The target is a bacterial HTH arsR-type domain-containing protein.

Target sequence: MEDLDDVAAAIADPVRREILEVLRDRPLAARRIAERFPISRPAVSRHLRVLRECGLVHDTLTGRERLYRLDRAPFGELRAWLDRFAEPEPARQAETDDWGRRFDALETEVHRTRRDRHRGGTVPHRQEDTA

Starting nanobody, numbered sequentially along the chain: QVQLQESGGGLVQSGGSLRLSCAASRNISSLNSVGWYRQAPGNQRELVASIFLYGLTLYVDSVKGRFTISRDIAENTVYLQMNSLNPEDTAVYYCKGETFGYYSSIDYWGKGTQVTVSS

Backbone model:
């Protein structure tokens, strides 16, 4: 639950959103991240700390350099929340999704291996066909 | 392949102003960022201002309040308005465009334009 609040607060800052864009491609050392922004290294480090504290960024010591990488997992609750506001689907698409859910249910969907940290029941009805 | 061309440099007296232009050969909104760098003789090239895809602008402290980066998507051009110039601003100014791909980033550099500020 706090993941949603922490993630939302972290991405409200436009510099942090741009840092995430930079890390989309591959891991980078803090120096390489900072080279793309005309702000101080301590300012970049503070942004990276905020991103790390909410789990969007992880750092690993590789050789003599500490590399930062994007972890998309914390976006899961935010994405699920946003999906509750998705536009209603046309009838044809709802029918197609129903068929997909039936086939997926024969495999695993009904009893997800790892709940997506939702409280309450399955995402009834209807479910959305995302995630 | 984006080609970048700077213009607008020149000689100006201390306290004066110049506006640099960085014209792109392609749709400039395909770049994730455009930055202005400068390099004085004997120094490393330094990033002084950036504009990002969604409009964020950032500046080094030494030019804050004096320089303004902006862009005109219709003209495929990024500008650097430089006010209250002083001799320490003398340098070759370069624009750099960058795309952030899923696998790599690509940098595009202009050839530079000289700015000289006399006392």
């Amino acid at each position: 639950m706090e993941d949603l609040d922490d993630v939302a607060a972290a991405i409200a800052d436009p510099v942090r959103r741009e840092i995430l864009e930079v890390l989309r491609d591959r891991p980078l050392a803090a120096r390489r991240i900072a080279e793309r922004f005309p702000i101080s290294r301590p300012a970049v480090s503070r942004h990276l700390r905020v991103l790390r504290e909410c789990g969007l960024v992880h750092d690993t010591l590789t050789g003599r350099e500490r590399l930062y990488r994007l972890d998309r997992a914390p976006f899961g609750e935010l994405r699920a929340w946003l999906d509750r506001f998705a536009e209603p689907e046309p009838a044809r698409q709802a029918e197609t999704d129903d068929w997909g859910r039936r086939f997926d249910a024969l495999e695993t969907e009904v009893h997800r291996t790892r709940r997506d940290r939702h409280r309450g029941g399955t995402v009834p009805h209807r479910q959305e066909d995302t995630a | 392949q984006v080609q970048l061309q700077e213009s607008g440099g020149g000689l100006v007296q201390s306290g004066g102003s110049l506006r640099l232009s960085c014209a792109a050969s392609r749709n400039i909104s395909s770049l994730n960022s455009v930055g202005w760098y400068r390099q004085a003789p004997g120094n490393q090239r330094e990033l002084v201002a950036s504009i990002f895809l969604y409009g964020l602008t950032l500046y080094v402290d030494s030019v804050k309040g004096r320089f303004t980066i902006s862009r005109d998507i219709a003209e495929n051009t990024v500008y650097l308005q430089m006010n209250s110039l002083n001799p320490e601003d003398t340098a070759v100014y370069y624009c750099k465009g960058e795309t952030f791909g899923y696998y790599s980033s690509i940098d595009y550099w202009g050839k530079g334009t000289q700015v000289t500020v006399s006392s």

All structures and binding changes here are computed predictions, not laboratory measurements.

The first design combines Phe52Gly, Glu98Asp and Phe100Leu. In the parent sequence, Phe52 in CDR2 rests against the target's Glu18 and Phe37. In CDR3, Glu98 forms a salt bridge with the target's Arg36, and Phe100 covers the target's Glu21 and Val22. With these swapped in, the nanobody is predicted to be a much weaker binder. It has no reliable placement on the target. Removing two rings and shortening an acid may cost too much contact at once.

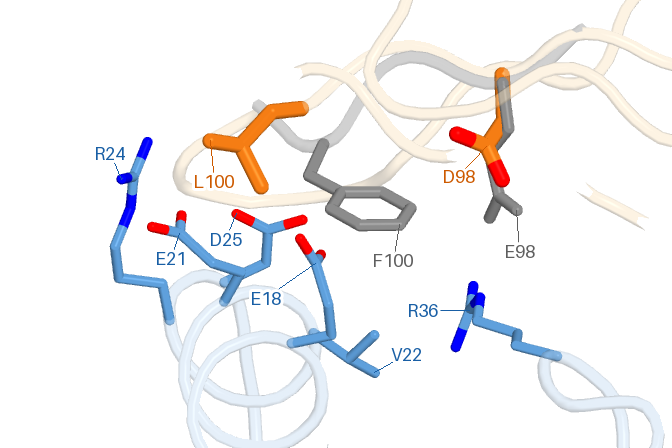
Phe100Leu and Glu98Asp near the target's Glu21, Val22 and Arg36, with old side chains gray, new ones orange and target residues blue. Each close-up shows one of several predicted models, with close polar atoms joined by dashes; the text counts only contacts that most of the models share.

Next, Leu58Met accompanies Phe100Val. Leu58, in CDR2, touches the target's Val15, Pro38 and Ile39, while Phe100 meets the target's Glu21 and Val22. This design falls far behind the parent sequence in predicted binding. Its position is unresolved, and although both sites remain hydrophobic, we cannot tell which change of shape matters.

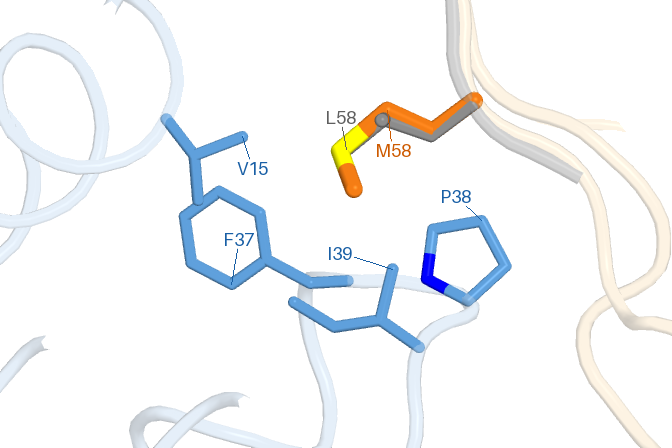
Leu58Met beside the target's Val15, Pro38 and Ile39.

Ser50Gln and Leu56Gly both alter CDR2, where Ser50 contacts the target's Pro38 and Leu56 lies against the target's Pro14 and Val15. Together they are a large setback for modelled binding. No dependable complex emerges. Glycine may leave a nonpolar patch uncovered, or glutamine may crowd the proline.

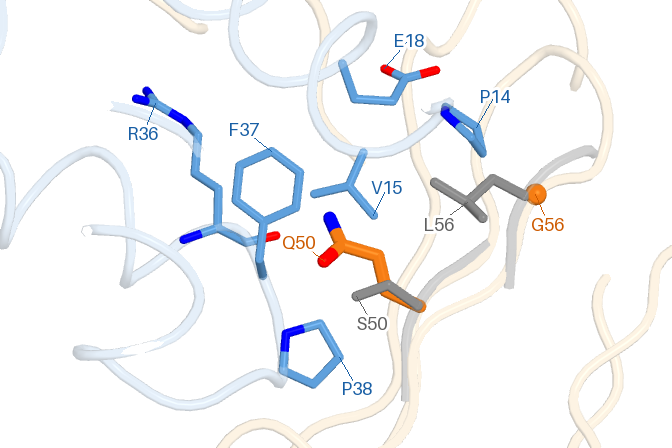
Leu56Gly and Ser50Gln near the target's Pro14, Val15 and Pro38.

Leu58Pro alone replaces the leucine that meets the target's Val15, Pro38 and Ile39. Its predicted effect on binding is strongly unfavorable. The binding position becomes uncertain. Proline lacks a backbone NH and restricts the chain, so it probably distorts this strand as well as shortening its reach.

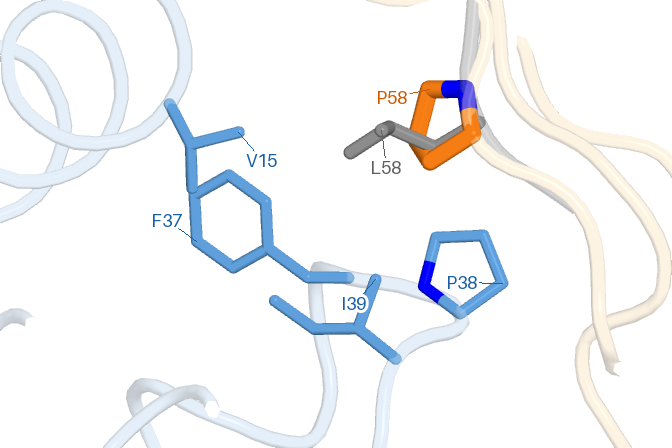
Leu58Pro with the target's Val15, Phe37, Pro38 and Ile39.

Phe100Arg puts a positive charge in place of the ring over the target's Glu21 and Val22. This pushes expected binding sharply downward. The nanobody finds no clear seat. Although a glutamate is nearby, the long cation may suit neither the target's nonpolar Val22 nor its positive Arg36.

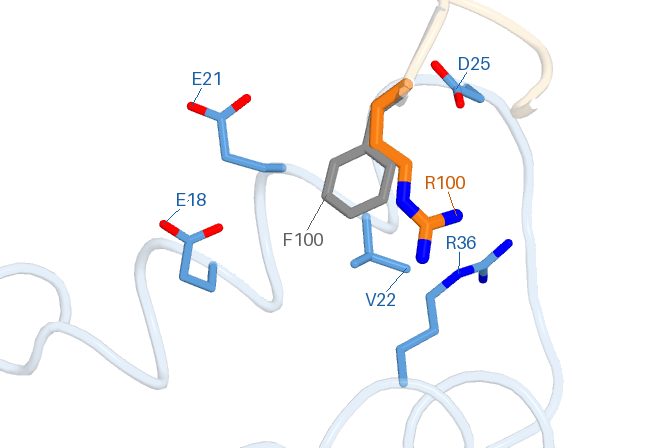
Phe100Arg among the target's Glu21, Val22 and Arg36.

Leu56Lys and Gly101Arg add two positive charges. Leu56 covers the target's Pro14 and Val15, whereas Gly101 in CDR3 only grazes the target's Asp25. The result is a much weaker predicted binder. Its placement is again unreliable. Lysine seems a poor partner for a nonpolar patch, though the arginine could also contribute.

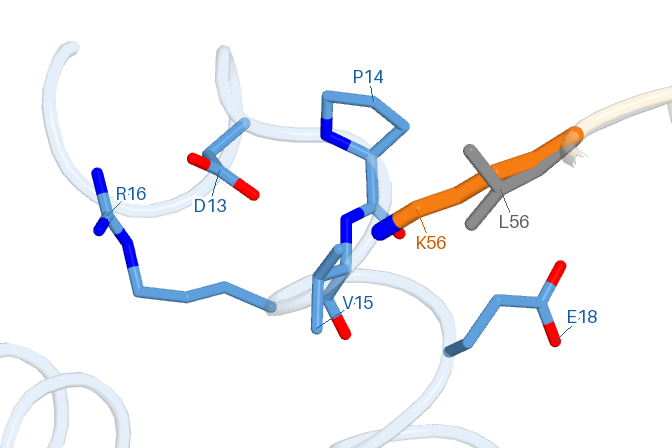
Leu56Lys beside the target's Pro14, Val15 and Glu18.

Phe52Tyr comes with Ser105Glu. Phe52 sits against the target's Glu18 and Phe37, and Ser105 in CDR3 hydrogen-bonds to the target's Arg36. The design is predicted to outperform the parent sequence, and both substitutions carry forward.

Tyr52 keeps the ring contacts and adds a hydrogen bond to the backbone of the target's Arg36. Glu105 forms salt bridges with the target's Arg26, Arg32 and Arg36. The binder shifts, losing Val60's packing against the target's Pro38 and Glu98's against Arg36. Either the added hydroxyl or the acid facing an arginine cluster could explain the gain.

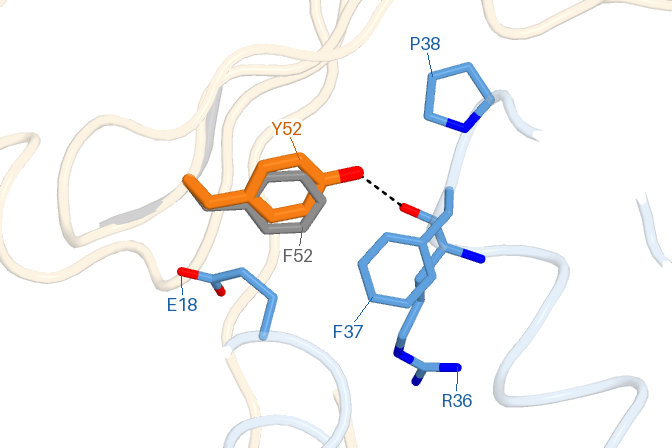
Phe52Tyr with the target's Glu18, Arg36 and Phe37.

Leu56Asn exchanges the leucine beside the target's Pro14 and Val15 for a polar residue of similar size. It is a major setback for computed binding. No trustworthy arrangement remains. Because this substitution stands alone, it gives firmer grounds to infer that position 56 needs a hydrophobic side chain.

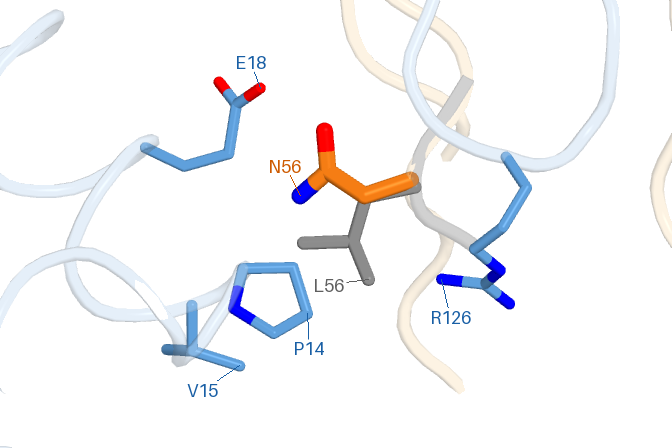
Leu56Asn near the target's Pro14, Val15 and Glu18.

The next design contains Leu53Ile, Tyr54Leu and Phe100Val. In CDR2, Leu53 brushes the target's Glu18, and Tyr54 lightly touches its Glu18 and Glu21. Phe100 now contacts the target's Glu21, Val22 and Arg36. The predicted effect on binding is strongly favorable, and all three join the parent sequence.

The nanobody repositions. Ile53 meets the target's Glu21, Leu54 lies along its Arg17, Glu18 and Glu21, and Val100 moves to its Arg26 and Leu28. The backbones of Leu54 and Leu56 hydrogen-bond to the target's Glu18, and Asn32 bonds to the backbone of the target's Glu21. Some packing by the binder's Leu47, Leu58 and Glu105 is lost. The reshaped CDR2 may fit the helix more closely, but no substitution earns individual credit. Notice that Phe100Val also appears in an earlier losing design, so its surroundings seem to matter.

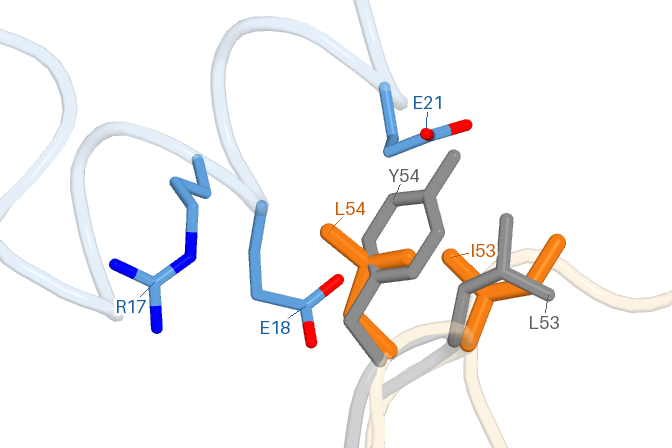
Tyr54Leu and Leu53Ile against the target's Arg17, Glu18 and Glu21.

Tyr52Leu and Tyr103Gly each remove a ring. Tyr52 touches the target's Glu18, Arg36 and Phe37 and bonds to the Arg36 backbone, while the backbone of Tyr103 in CDR3 bonds to the target's Arg26. The pair drives modelled binding steeply downward, leaving the parent sequence in place. The docking becomes indefinite. Leucine cannot supply the hydroxyl, and glycine may loosen CDR3.

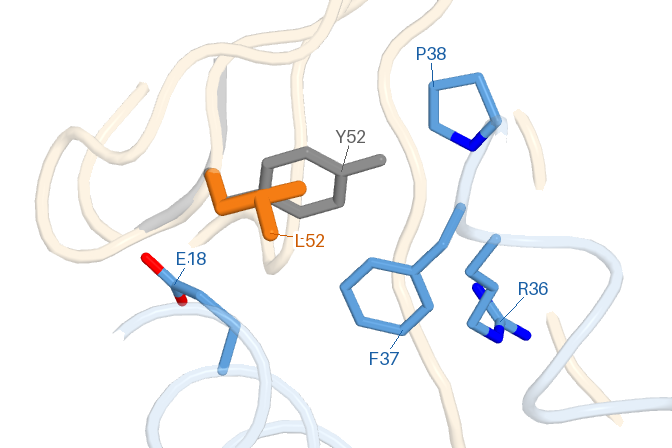
Tyr52Leu beside the target's Glu18, Arg36 and Phe37.

Asn32Phe replaces the CDR1 residue that hydrogen-bonds to the backbone of the target's Glu21. The nanobody ends up a much weaker binder in the prediction. Phe32 reaches the target's Glu18, Glu21, Val22 and Arg36, but the hydrogen bond disappears. Val100 also leaves the target's Arg26 and Leu28, and Tyr103 loses its bond to Arg26. The ring apparently gains its contacts at the expense of CDR3.

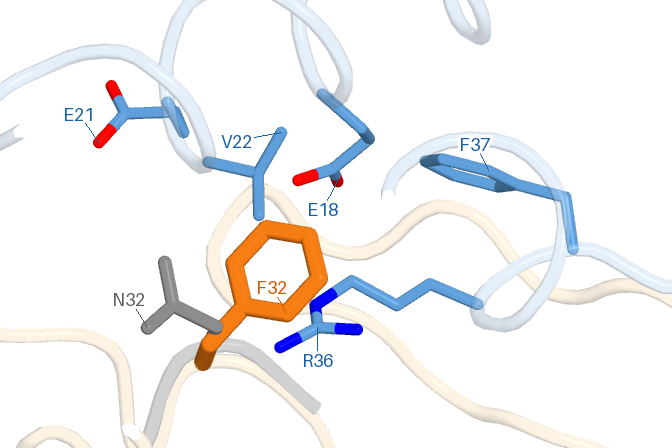
Asn32Phe among the target's Glu18, Glu21, Val22 and Arg36.

Gly55Phe and Leu56Met change CDR2 neighbors whose backbones both bond to the target's Glu18; Leu56 also rests on the target's Pro14, Val15 and Glu18. This design is expected to underperform the parent sequence by a wide margin. Met56 retains those contacts and reaches the target's Phe37, but Phe55 loses the backbone bond. Asn32's bond to the target's Glu21 also goes, despite a new salt bridge from Asp107 to the target's Arg36. The turn may depend on a shape that glycine adopts easily, though methionine could share the responsibility.

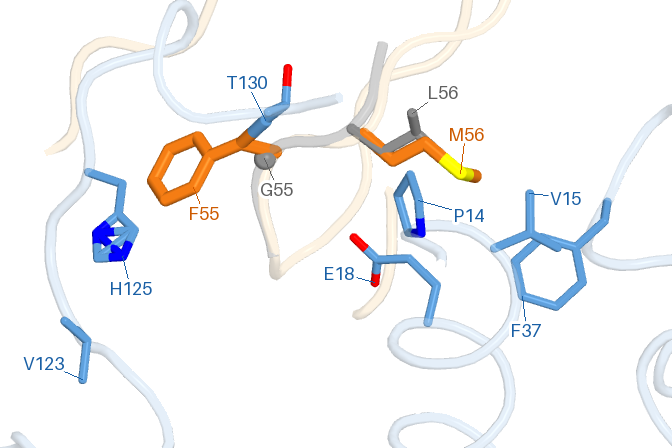
Leu56Met and Gly55Phe near the target's Pro14, Val15, Glu18 and Phe37.

Gly101Thr adds a side chain where the binder only skims the target's Asp25 and Arg26. It is a predicted improvement for binding and enters the parent sequence. Thr101 itself makes little contact. Instead, Tyr102 gains a backbone hydrogen bond to the target's Arg26 and Glu105 settles against the target's Arg32, while Val100 lets go of the target's Leu28. Threonine may act indirectly, restraining CDR3 in a useful shape.

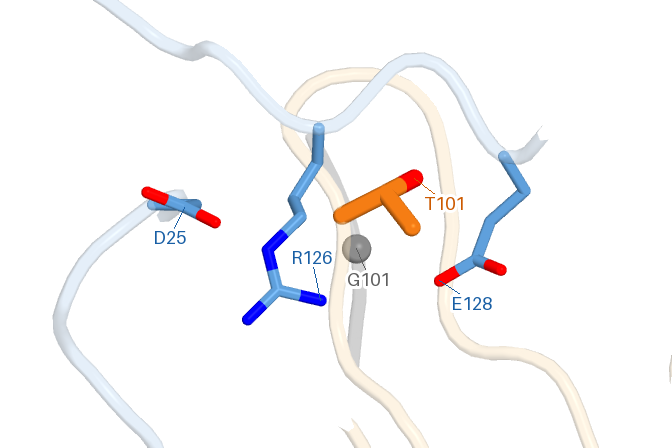
Gly101Thr near the target's Asp25.

Asn32Asp, Tyr102Ile and Tyr108Phe arrive together. Asn32 bonds to the backbone of the target's Glu21 and touches its Val22, Tyr102's backbone bonds to the target's Arg26, and Tyr108 in CDR3 has no consistent partner. Their predicted effect on binding is unfavorable. The binder shifts and both hydrogen bonds vanish. Asp32 keeps only faint contact, Ile102 meets the target's Asp25, and Phe108 stays unengaged. Aspartate cannot donate a hydrogen bond as asparagine does, which may explain part of the decline.

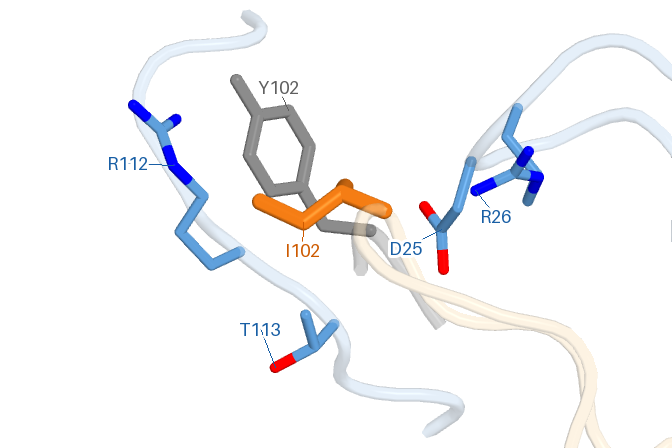
Tyr102Ile beside the target's Asp25 and Arg26.

Asn32Phe returns, now alongside Thr101, again replacing the asparagine that contacts the target's Glu21 and Val22. It pushes computed binding downward. The ring spreads across the target's Glu18, Glu21, Val22, Arg36 and Phe37, but the binder shifts, the Glu21 bond is lost, and Glu105 stops packing against the target's Arg32. In both backgrounds, a well-placed hydrogen bond seems worth more here than bulk.

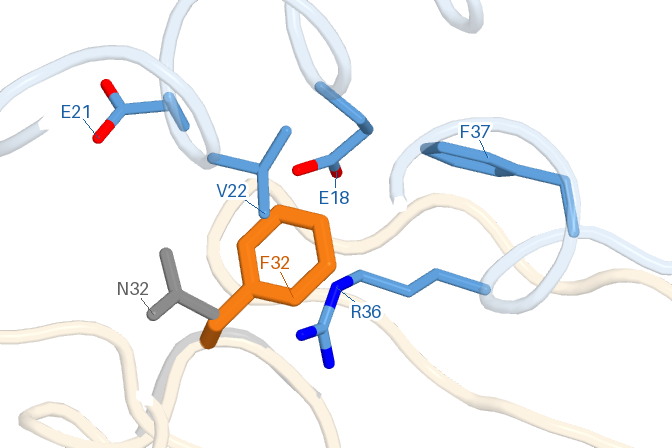
Asn32Phe with the target's Glu21, Val22, Arg36 and Phe37.

Another design combines Tyr52Lys, Leu58Val and Glu105Leu. Tyr52 contacts the target's Glu18, Arg36 and Phe37, Leu58 touches its Pro38, and Glu105 lies against its Leu28 and Arg32, forming salt bridges with Arg32 and Arg36. The outcome is a far weaker predicted binder. Lys52 preserves the bond to the target's Arg36 backbone, and Val58 still reaches the target's Pro38. Leu105 keeps its packing but cannot form salt bridges, and Tyr102 loses its bond to the target's Arg26. Removing an acid and adding a base near these arginines probably spoils the charge match.

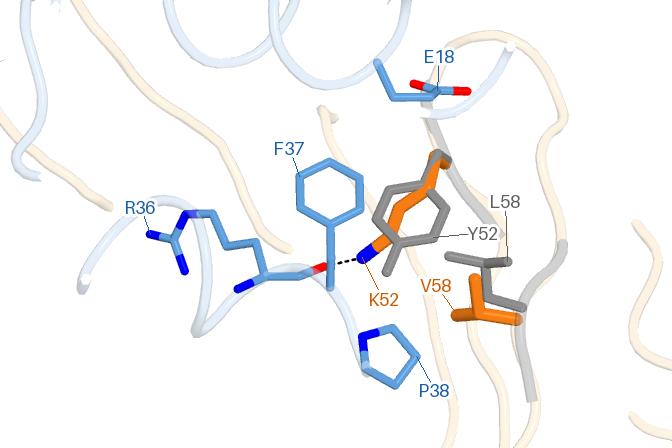
Tyr52Lys and Leu58Val near the target's Glu18, Arg36, Phe37 and Pro38.

Leu56Val and Val100Tyr shrink one side chain and enlarge another. Leu56 covers the target's Pro14, Val15 and Glu18, and Val100 leans on its Arg26. The design falls well below the parent sequence in modelled binding. Val56 no longer reaches the target's Val15. Tyr100 turns to the target's Val22 and Arg36, hydrogen-bonding to the latter, while Tyr102's bond to the target's Arg26 disappears. Either the shorter reach or a disturbed CDR3 could be responsible.

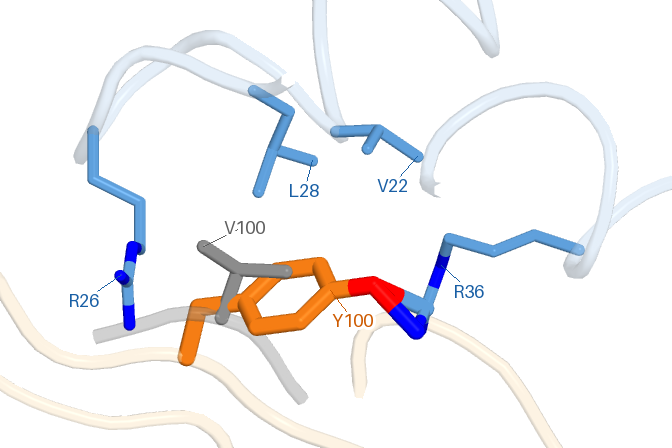
Val100Tyr among the target's Val22, Arg26, Leu28 and Arg36.

The best design overall carries Phe52Tyr, Leu53Ile, Tyr54Leu, Phe100Val, Gly101Thr and Ser105Glu. It is predicted to bind far better than the starting nanobody, with a confidently modelled interface.

Final sequence: QVQLQESGGGLVQSGGSLRLSCAASRNISSLNSVGWYRQAPGNQRELVASIYILGLTLYVDSVKGRFTISRDIAENTVYLQMNSLNPEDTAVYYCKGETVTYYSEIDYWGKGTQVTVSS

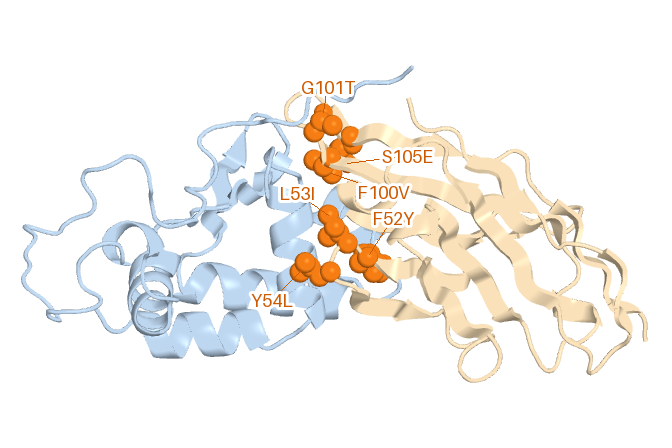
The final complex, with the target pale blue, the binder pale orange and side chains that differ from the start as orange spheres.

For this target, the predictions favor a largely hydrophobic CDR2 with precise hydrogen bonds. Leu56 covers the target's Pro14 and Val15, Ile53 and Leu54 lie along the helix from Arg17 to Glu21, and the binder's backbone from 54 to 56, including Gly55, engages the target's Glu18. Tyr52 supplies a ring for the target's Phe37 and a donor for its Arg36 backbone, while Leu47 and Leu58 meet the target's Pro38. In CDR1, position 32 favors a small donor, asparagine, for the backbone of the target's Glu21.

In CDR3, the predictions favor acids at 98 and 105 facing the target's Arg36 and Arg32. Compact Val100 and Thr101 accompany backbone bonds from Tyr102 and Tyr103 to the target's Arg26. The clearest things to avoid are a ring at 32, a polar residue at 56, proline at 58 and arginine at 100. Shortening Leu56, enlarging Gly55 and removing the charge at 105 also look risky, though each appears only in combination with other substitutions.